# Side-chain swaps in a minibinder against a GNAT family N-acetyltransferase

The target was a GNAT family N-acetyltransferase.

Target sequence: MNPVWSCLPFAELGVDALYDCLALRDAVFVVEQDSVYGDVDGLDRVALHLLGRNAAGELVAYARLLPPGSKRTGEVAIGRVVVAPAARGSGLGKALLAEAVACARARWPGVPLWLSAQVDKLGLYTRFGFVAEGEAYDDGGILHRDMRAPA

Starting binder sequence: GREEKKRRYEEIAERFKKLSDRAIREAFAVIENEEDLEVAKVLLKIFEFYVSFIGEKVADLIKEGFNSEEFEKQHNIHKEAVKRLKEKVKKLS

The two are predicted to dock like this:
Amino acid sequence: MNPVWSCLPFAELGVDALYDCLALRDAVFVVEQDSVYGDVDGLDRVALHLLGRNAAGELVAYARLLPPGSKRTGEVAIGRVVVAPAARGSGLGKALLAEAVACARARWPGVPLWLSAQVDKLGLYTRFGFVAEGEAYDDGGILHRDMRAPA
Amino acid sequence: GREEKKRRYEEIAERFKKLSDRAIREAFAVIENEEDLEVAKVLLKIFEFYVSFIGEKVADLIKEGFNSEEFEKQHNIHKEAVKRLKEKVKKLS
């Protein structure tokens, strides 16, 4: 699958794209993971939103990129990484991460990248230069580790 | 089975407890600070889904005779969020 990627600040989304992003996050975090809280956290307005749309125009992949000084003092935070359930198993997660890293590097050159990875998914991120750091910690009942990629 | 279902609900309830008052405050701040009518309408649709989804879980927990207190708490918090979003949409209209 070869989505059309766009990496947009909040002001350029428009309400239809905003709804698509929130609906996709909802379908994965709420419906699949029963995590009905903490998703709308006030950071969407300062973020770059990375959208992957299929040929039919449907949103199938999404990530949120937060500037340094928002969630992390000196790092870009990559989060809300989701692939639509129907689009899984096609290498889209790797493509999404490649695009997220490219977008973050273009927008904030010279700034390292950070994410909080579920411990059973660390391998997904290592191919993009992320190194796990520190001890595992509980985040919402699921073990996580910080991972960083240098500038 | 019934025991596996009970454990799943207990795990979710523990996540609700670990989701600090911070997450609740962040969500309500988003609602209070929103000044764009169309964005507020999108948020309302999302929070209405949360209310419906949690409400179905509360009903199921009660039907099964499981402890529903954490889910009821979350249901009420999200109903208040919807109420404030409805008022926000009306005010901005």

Every structure and every effect on binding described here was predicted by computation, not measured.

## 1. V42->E

In the starting binder, V42 on helix 2 lay against target L18 and Y19. With glutamate there, predicted binding was far weaker, and the starting design was retained. The variant could not be placed reliably on the target. A likely reason was the cost of burying a charge against a hydrophobic surface.

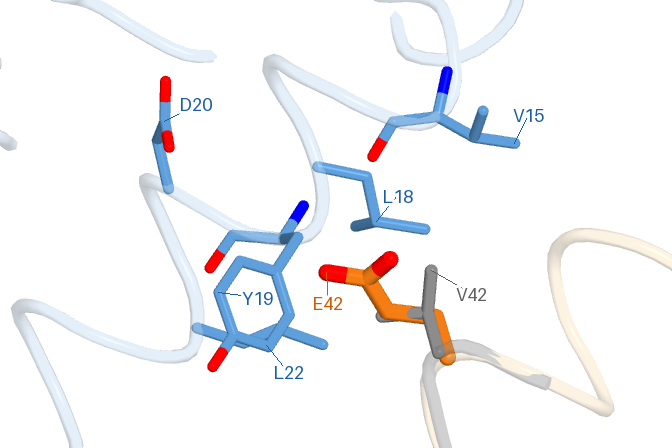
V42->E laid onto the earlier design's pose, with the old side chain gray, the new one orange, and target V15, L18, Y19, D20 and L22 blue. Each close-up shows one of several predicted models, with close polar atoms joined by dashes; some don't hold up in repeat predictions, and the text doesn't count them.

## 2. I54->H

Further along helix 2, I54 touched target V36. The swap brought a predicted loss. Histidine found no lasting contact, and the binder's F47 and F49 lost target V40 and D26 respectively, although its Y50 gained a hydrogen bond to D26. The more polar ring probably covered the target's valine less well than isoleucine.

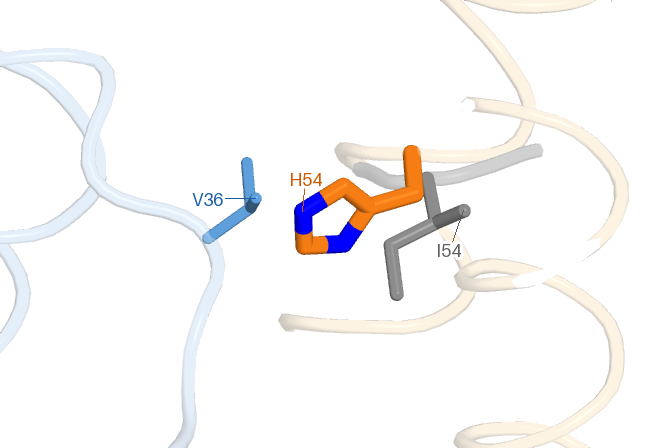
I54->H beside target V36.

## 3. L19->M + E38->I

L19 on helix 1 rested on target Y37, while E38 on helix 2 met target V15. This design was a much poorer predicted binder, with no dependable bound structure. Methionine may have fitted the tyrosine badly, or isoleucine may have disturbed the start of helix 2, but the two effects could not be separated.

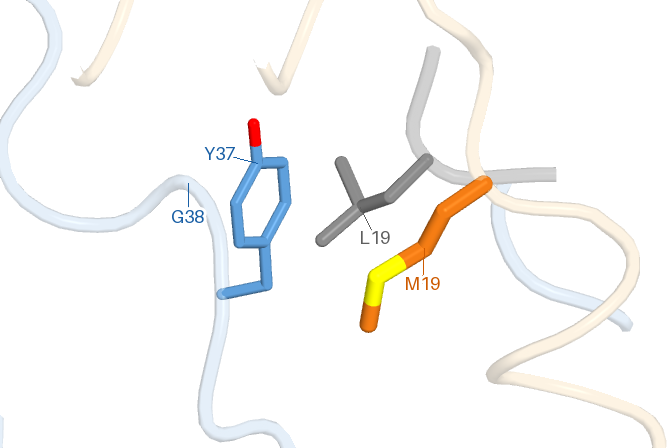
L19->M with target Y37 and G38.

## 4. L19->V + I24->H

Both swaps lay on helix 1, where L19 contacted target Y37 and I24 had no regular target partner. Predicted binding was stronger, and this became the best design so far, with both swaps carried forward. The binder's V19 kept the contact with Y37, H24 grazed that residue, and A23 now met it too. The shorter valine may have let the helix settle closer to the ring, though neither swap was tested alone.

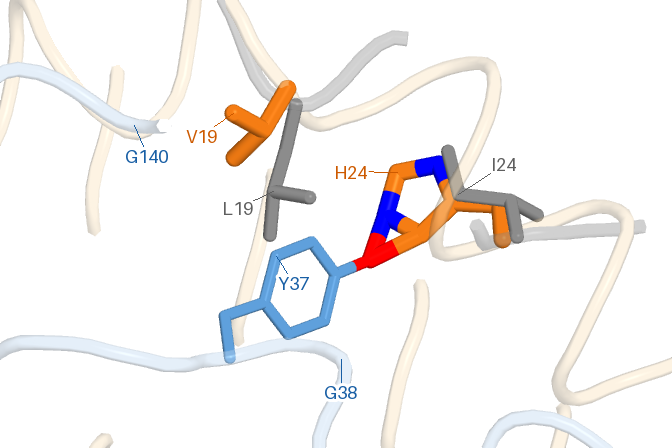
L19->V + I24->H with target Y37, G38 and G140.

## 5. I46->M + F47->V

In the middle of helix 2, I46 sat against target Y19 and L22, and F47 against target V40. The pair of swaps produced a large predicted loss. No reliable complex emerged, so new contacts could not be assigned. Exchanging a branched side chain for a flexible one while shrinking its neighbour may have spoiled the hydrophobic fit.

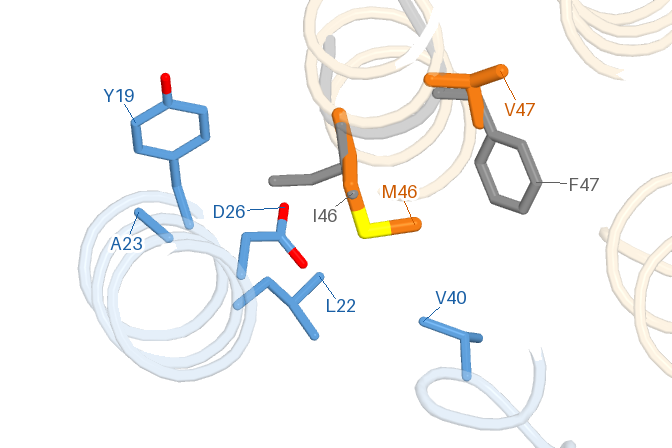
I46->M + F47->V with target Y19, L22, A23, D26 and V40.

## 6. E26->F

The binder's E26, on helix 1, lay alongside target D41. Phenylalanine made predicted binding much weaker than in the best design so far. The ring found no stable partner, and binder F47 lost target V40, while binder Y50 reached target V36. A position next to an aspartate may suit a polar side chain better, but the contacts did not explain the size of the loss.

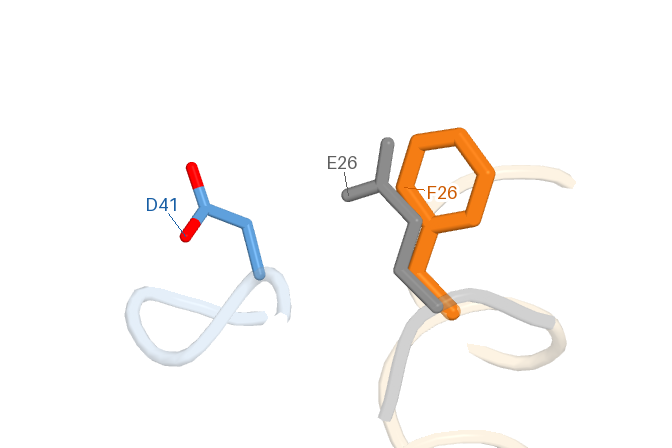
E26->F near target D41.

## 7. V39->Q

Early in helix 2, V39 nestled against target F10 and L18. The glutamine variant was a far poorer predicted binder, and its position on the target was uncertain. The longer, polar side chain probably lacked both room and hydrogen-bond partners between these nonpolar residues.

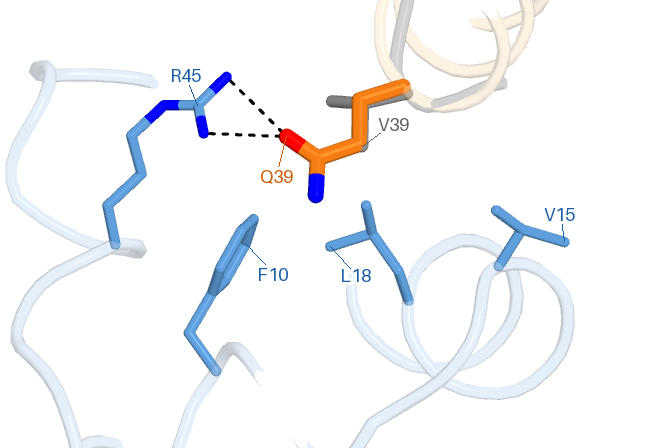
V39->Q with target F10, V15, L18 and R45.

## 8. F53->Y

F53 on helix 2 covered target V30 and V31. Predicted binding was essentially unchanged by the swap, which was not kept. Tyrosine preserved both contacts, reached target V36 and formed a hydrogen bond to the backbone of target V30. That bond may only have repaid the cost of taking the hydroxyl out of water.

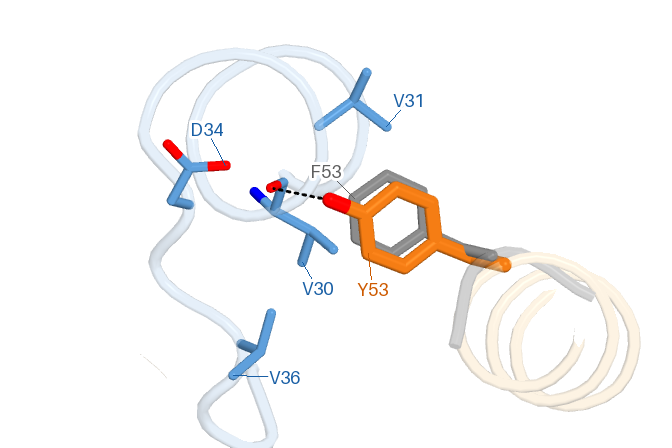
F53->Y with target V30, V31, D34 and V36.

## 9. E34->M + D36->E

In the loop between the binder's first two helices, E34 formed a salt bridge with target R45, which D36 only brushed. A large predicted loss followed the two swaps. M34 made little contact with the arginine, and E36 took over the bridge. Elsewhere, binder R22 paired with target D139, and binder F47 lost target V40. A bridge from another loop position was apparently no substitute, although either swap could also have altered the loop's shape.

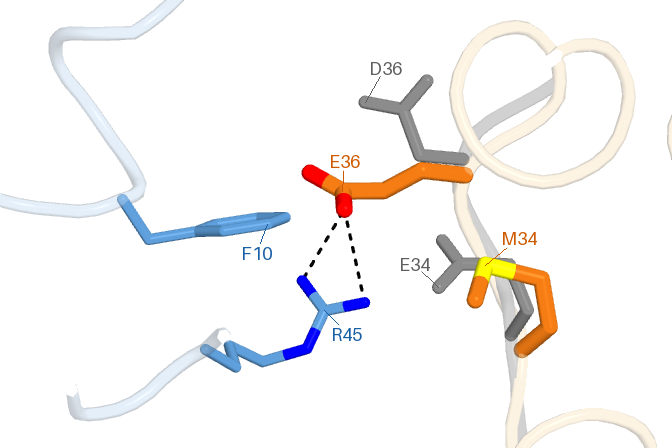
E34->M + D36->E with target F10 and R45.

## 10. K18->H + F53->R

K18 on helix 1 made a salt bridge with target D138, and F53 on helix 2 lay over target V30 and V31. The design was neither a better nor a poorer predicted binder, and it was set aside.

H18 scarcely reached D138, but R53 stayed against both valines and formed a salt bridge with target D26. Binder K57 also paired with target D34, while the binder's R15, A23 and F49 lost contact with target G141, Y37 and V31 respectively. Arginine's long aliphatic stem probably stood in for the ring, and the gains and losses may have cancelled.

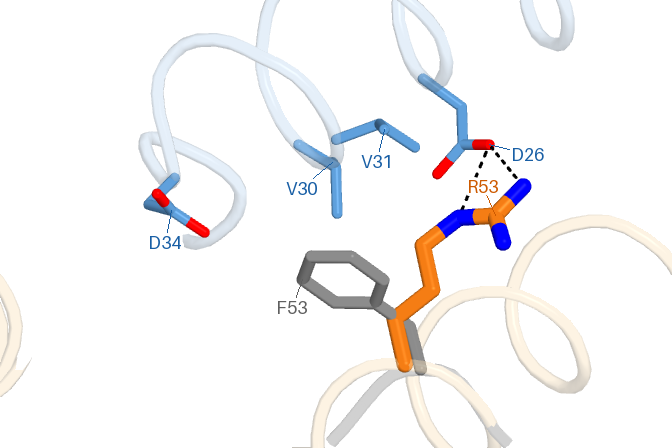
F53->R with target D26, V30, V31 and D34.

## 11. F16->I + V42->F

F16 on helix 1 touched target Y37, and V42 on helix 2 touched target L18 and Y19. Together the swaps left predicted binding far weaker. I16 met target V36 instead, while F42 lay against target Y19 and L22. Despite new contacts elsewhere, binder V39 lost target L18, and binder K45 and I46 both lost target Y19. This suggested that the bulky ring wedged helix 2 away, though a contribution from I16 could not be excluded.

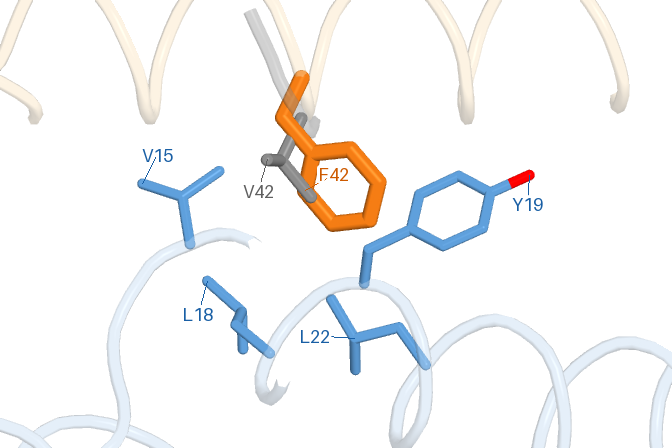
V42->F with target V15, L18, Y19 and L22.

## 12. V42->I

This swap added a single carbon to the binder valine that faced target L18 and Y19. The result was a large predicted loss. Isoleucine kept both partners and added target V15, and binder Y50 gained a hydrogen bond to target D26. However, the binder's A23 and F47 lost target Y37 and V40 respectively. The site seemed to have little spare room, so that even a small enlargement could shift the binder.

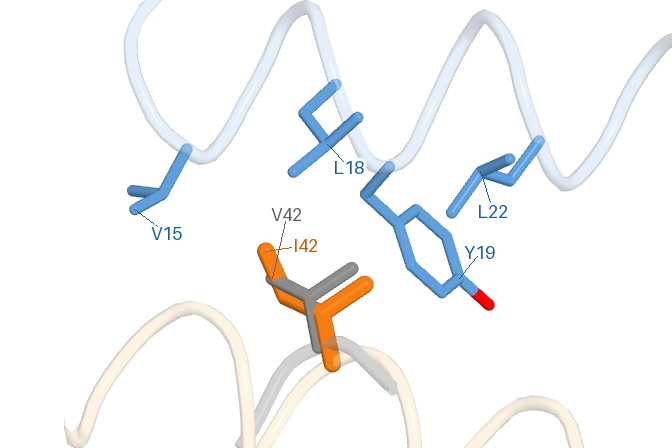
V42->I with target V15, L18, Y19 and L22.

## 13. I12->L

I12 on helix 1 leaned on target D34. Leucine left predicted binding about the same and was not adopted. It made the same contact, and binder R15 gained a hydrogen bond to target S35. The exact branching of this side chain appeared to matter little.

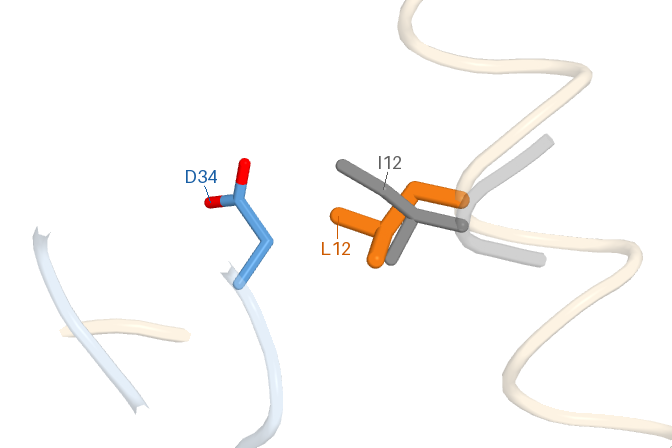
I12->L beside target D34.

## 14. E70->F

E70 on helix 3 had no persistent contact with the target. With phenylalanine in its place, the design was a better predicted binder and became the best design so far. The new ring reached target V36, probably helping to bury that hydrophobic loop residue in a way glutamate could not.

Binder F16 also gained contacts with target D34 and S35, and binder Y50 hydrogen-bonded to target D26. The binder's F49 lost D26, and its F47 lost target V40. That last contact had vanished in several poorer designs too, so its absence alone was unlikely to explain them.

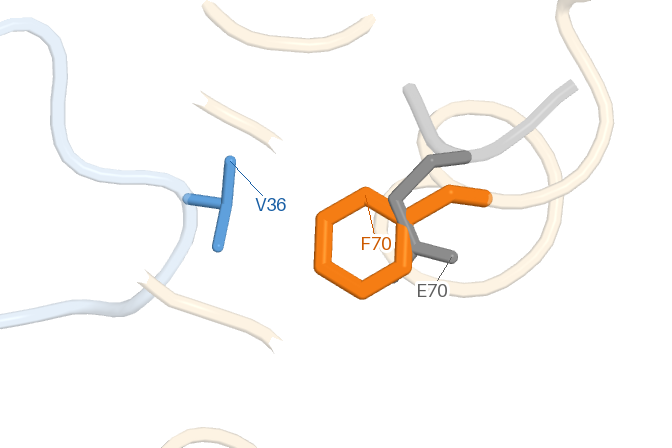
E70->F with target V36.

## 15. I46->W

The binder's I46, set against target Y19 and L22, was here swapped alone. Predicted binding was much weaker. Tryptophan retained both partners and added target A23, so no missing contact accounted for the result. The indole was probably too large to sit comfortably between helix 2 and the target helix.

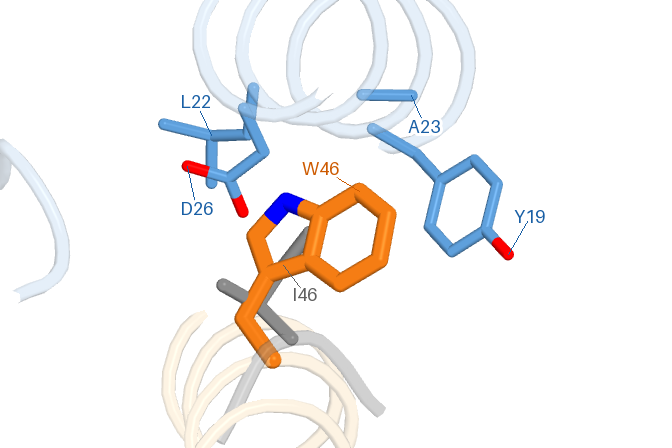
I46->W with target Y19, L22, A23 and D26.

## 16. K45->M

K45 on helix 2 ran alongside target Y19. Methionine gave no clear predicted gain or loss, so lysine stayed. The new side chain touched the same tyrosine, suggesting that this contact relied on the nonpolar length of the chain more than on its charge.

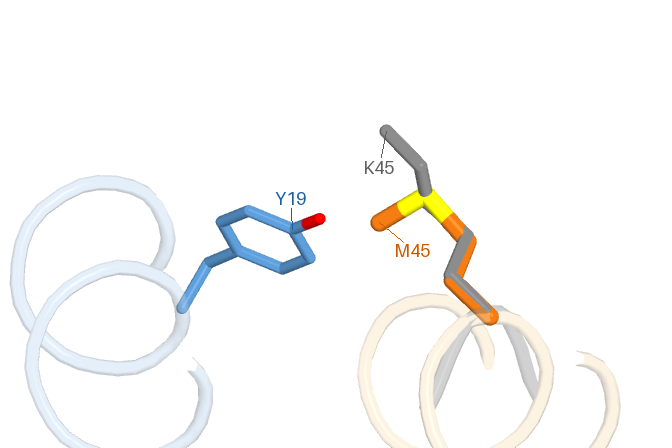
K45->M beside target Y19.

## 17. F16->N

In the best design so far, F16 on helix 1 lay across target loop residues D34, S35, V36 and Y37. Asparagine brought a predicted gain and was kept. It remained against V36 and Y37 while hydrogen-bonding to the backbone of D34 and V36.

Binder R15 also gained a hydrogen bond to the backbone of target D34, and the binder's S20 and L43 reached target Y37 and V40 respectively. In exchange, binder K57 lost a salt bridge to D34, and binder F71 and Q74 lost V36. The small amide probably satisfied backbone groups that a phenyl ring could only cover.

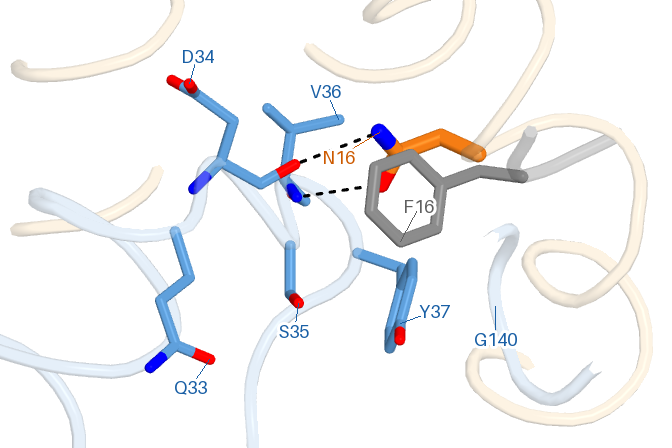
F16->N with target Q33, D34, S35, V36, Y37 and G140.

## The best design and what the predictions favored

Design 17 was the best of the series. It carried F16->N + L19->V + I24->H + E70->F, its interface was modelled with confidence, and its predicted binding was far stronger than that of the starting design.

Final binder sequence: GREEKKRRYEEIAERNKKVSDRAHREAFAVIENEEDLEVAKVLLKIFEFYVSFIGEKVADLIKEGFNSEFFEKQHNIHKEAVKRLKEKVKKLS

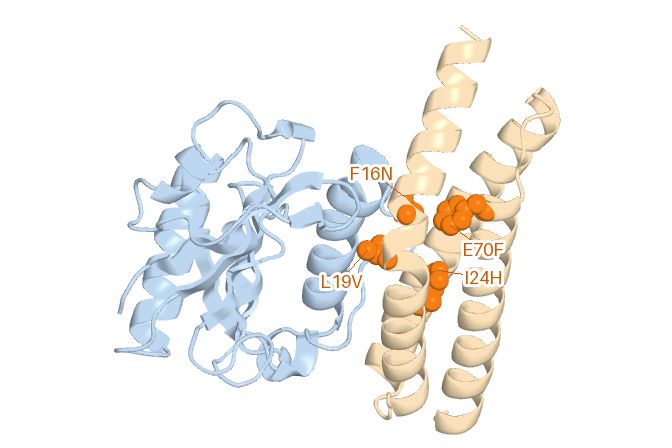
The whole final complex, with the target pale blue, the binder pale orange, and side chains that differ from the start as orange spheres.

Against the target's helical patch of F10, V15, L18, Y19 and L22, the predictions favored compact, branched hydrophobic residues on binder helix 2, namely V39, V42 and I46. Every design that altered one of these suffered a large predicted loss. Nearby binder positions were more tolerant: 45 accepted methionine, and 53 accepted tyrosine or, alongside K18->H, arginine, each preserving the nonpolar contact. Between them, binder Y50 hydrogen-bonded to target D26 and the backbone of target D39.

The target's stretch from Q33 to Y37 favored a mixture of hydrogen bonds and nonpolar cover. The binder's R15 and N16 engaged its backbone, I54 and F70 covered target V36, and the small V19, S20 and A23 joined H24 around target Y37. Charged binder residues completed the interface, with R8 paired to target D34, K18 to target D138 and E34 to target R45, although none of these was swapped alone.

The predictions argued against polar or larger side chains at binder positions 39 and 42, a bulky ring at 46, histidine at 54, phenylalanine at 26, and rearranging the acidic loop residues facing target R45. They favored preserving the close fit of helix 2 while adding backbone hydrogen bonds and hydrophobic cover around target V36 and Y37.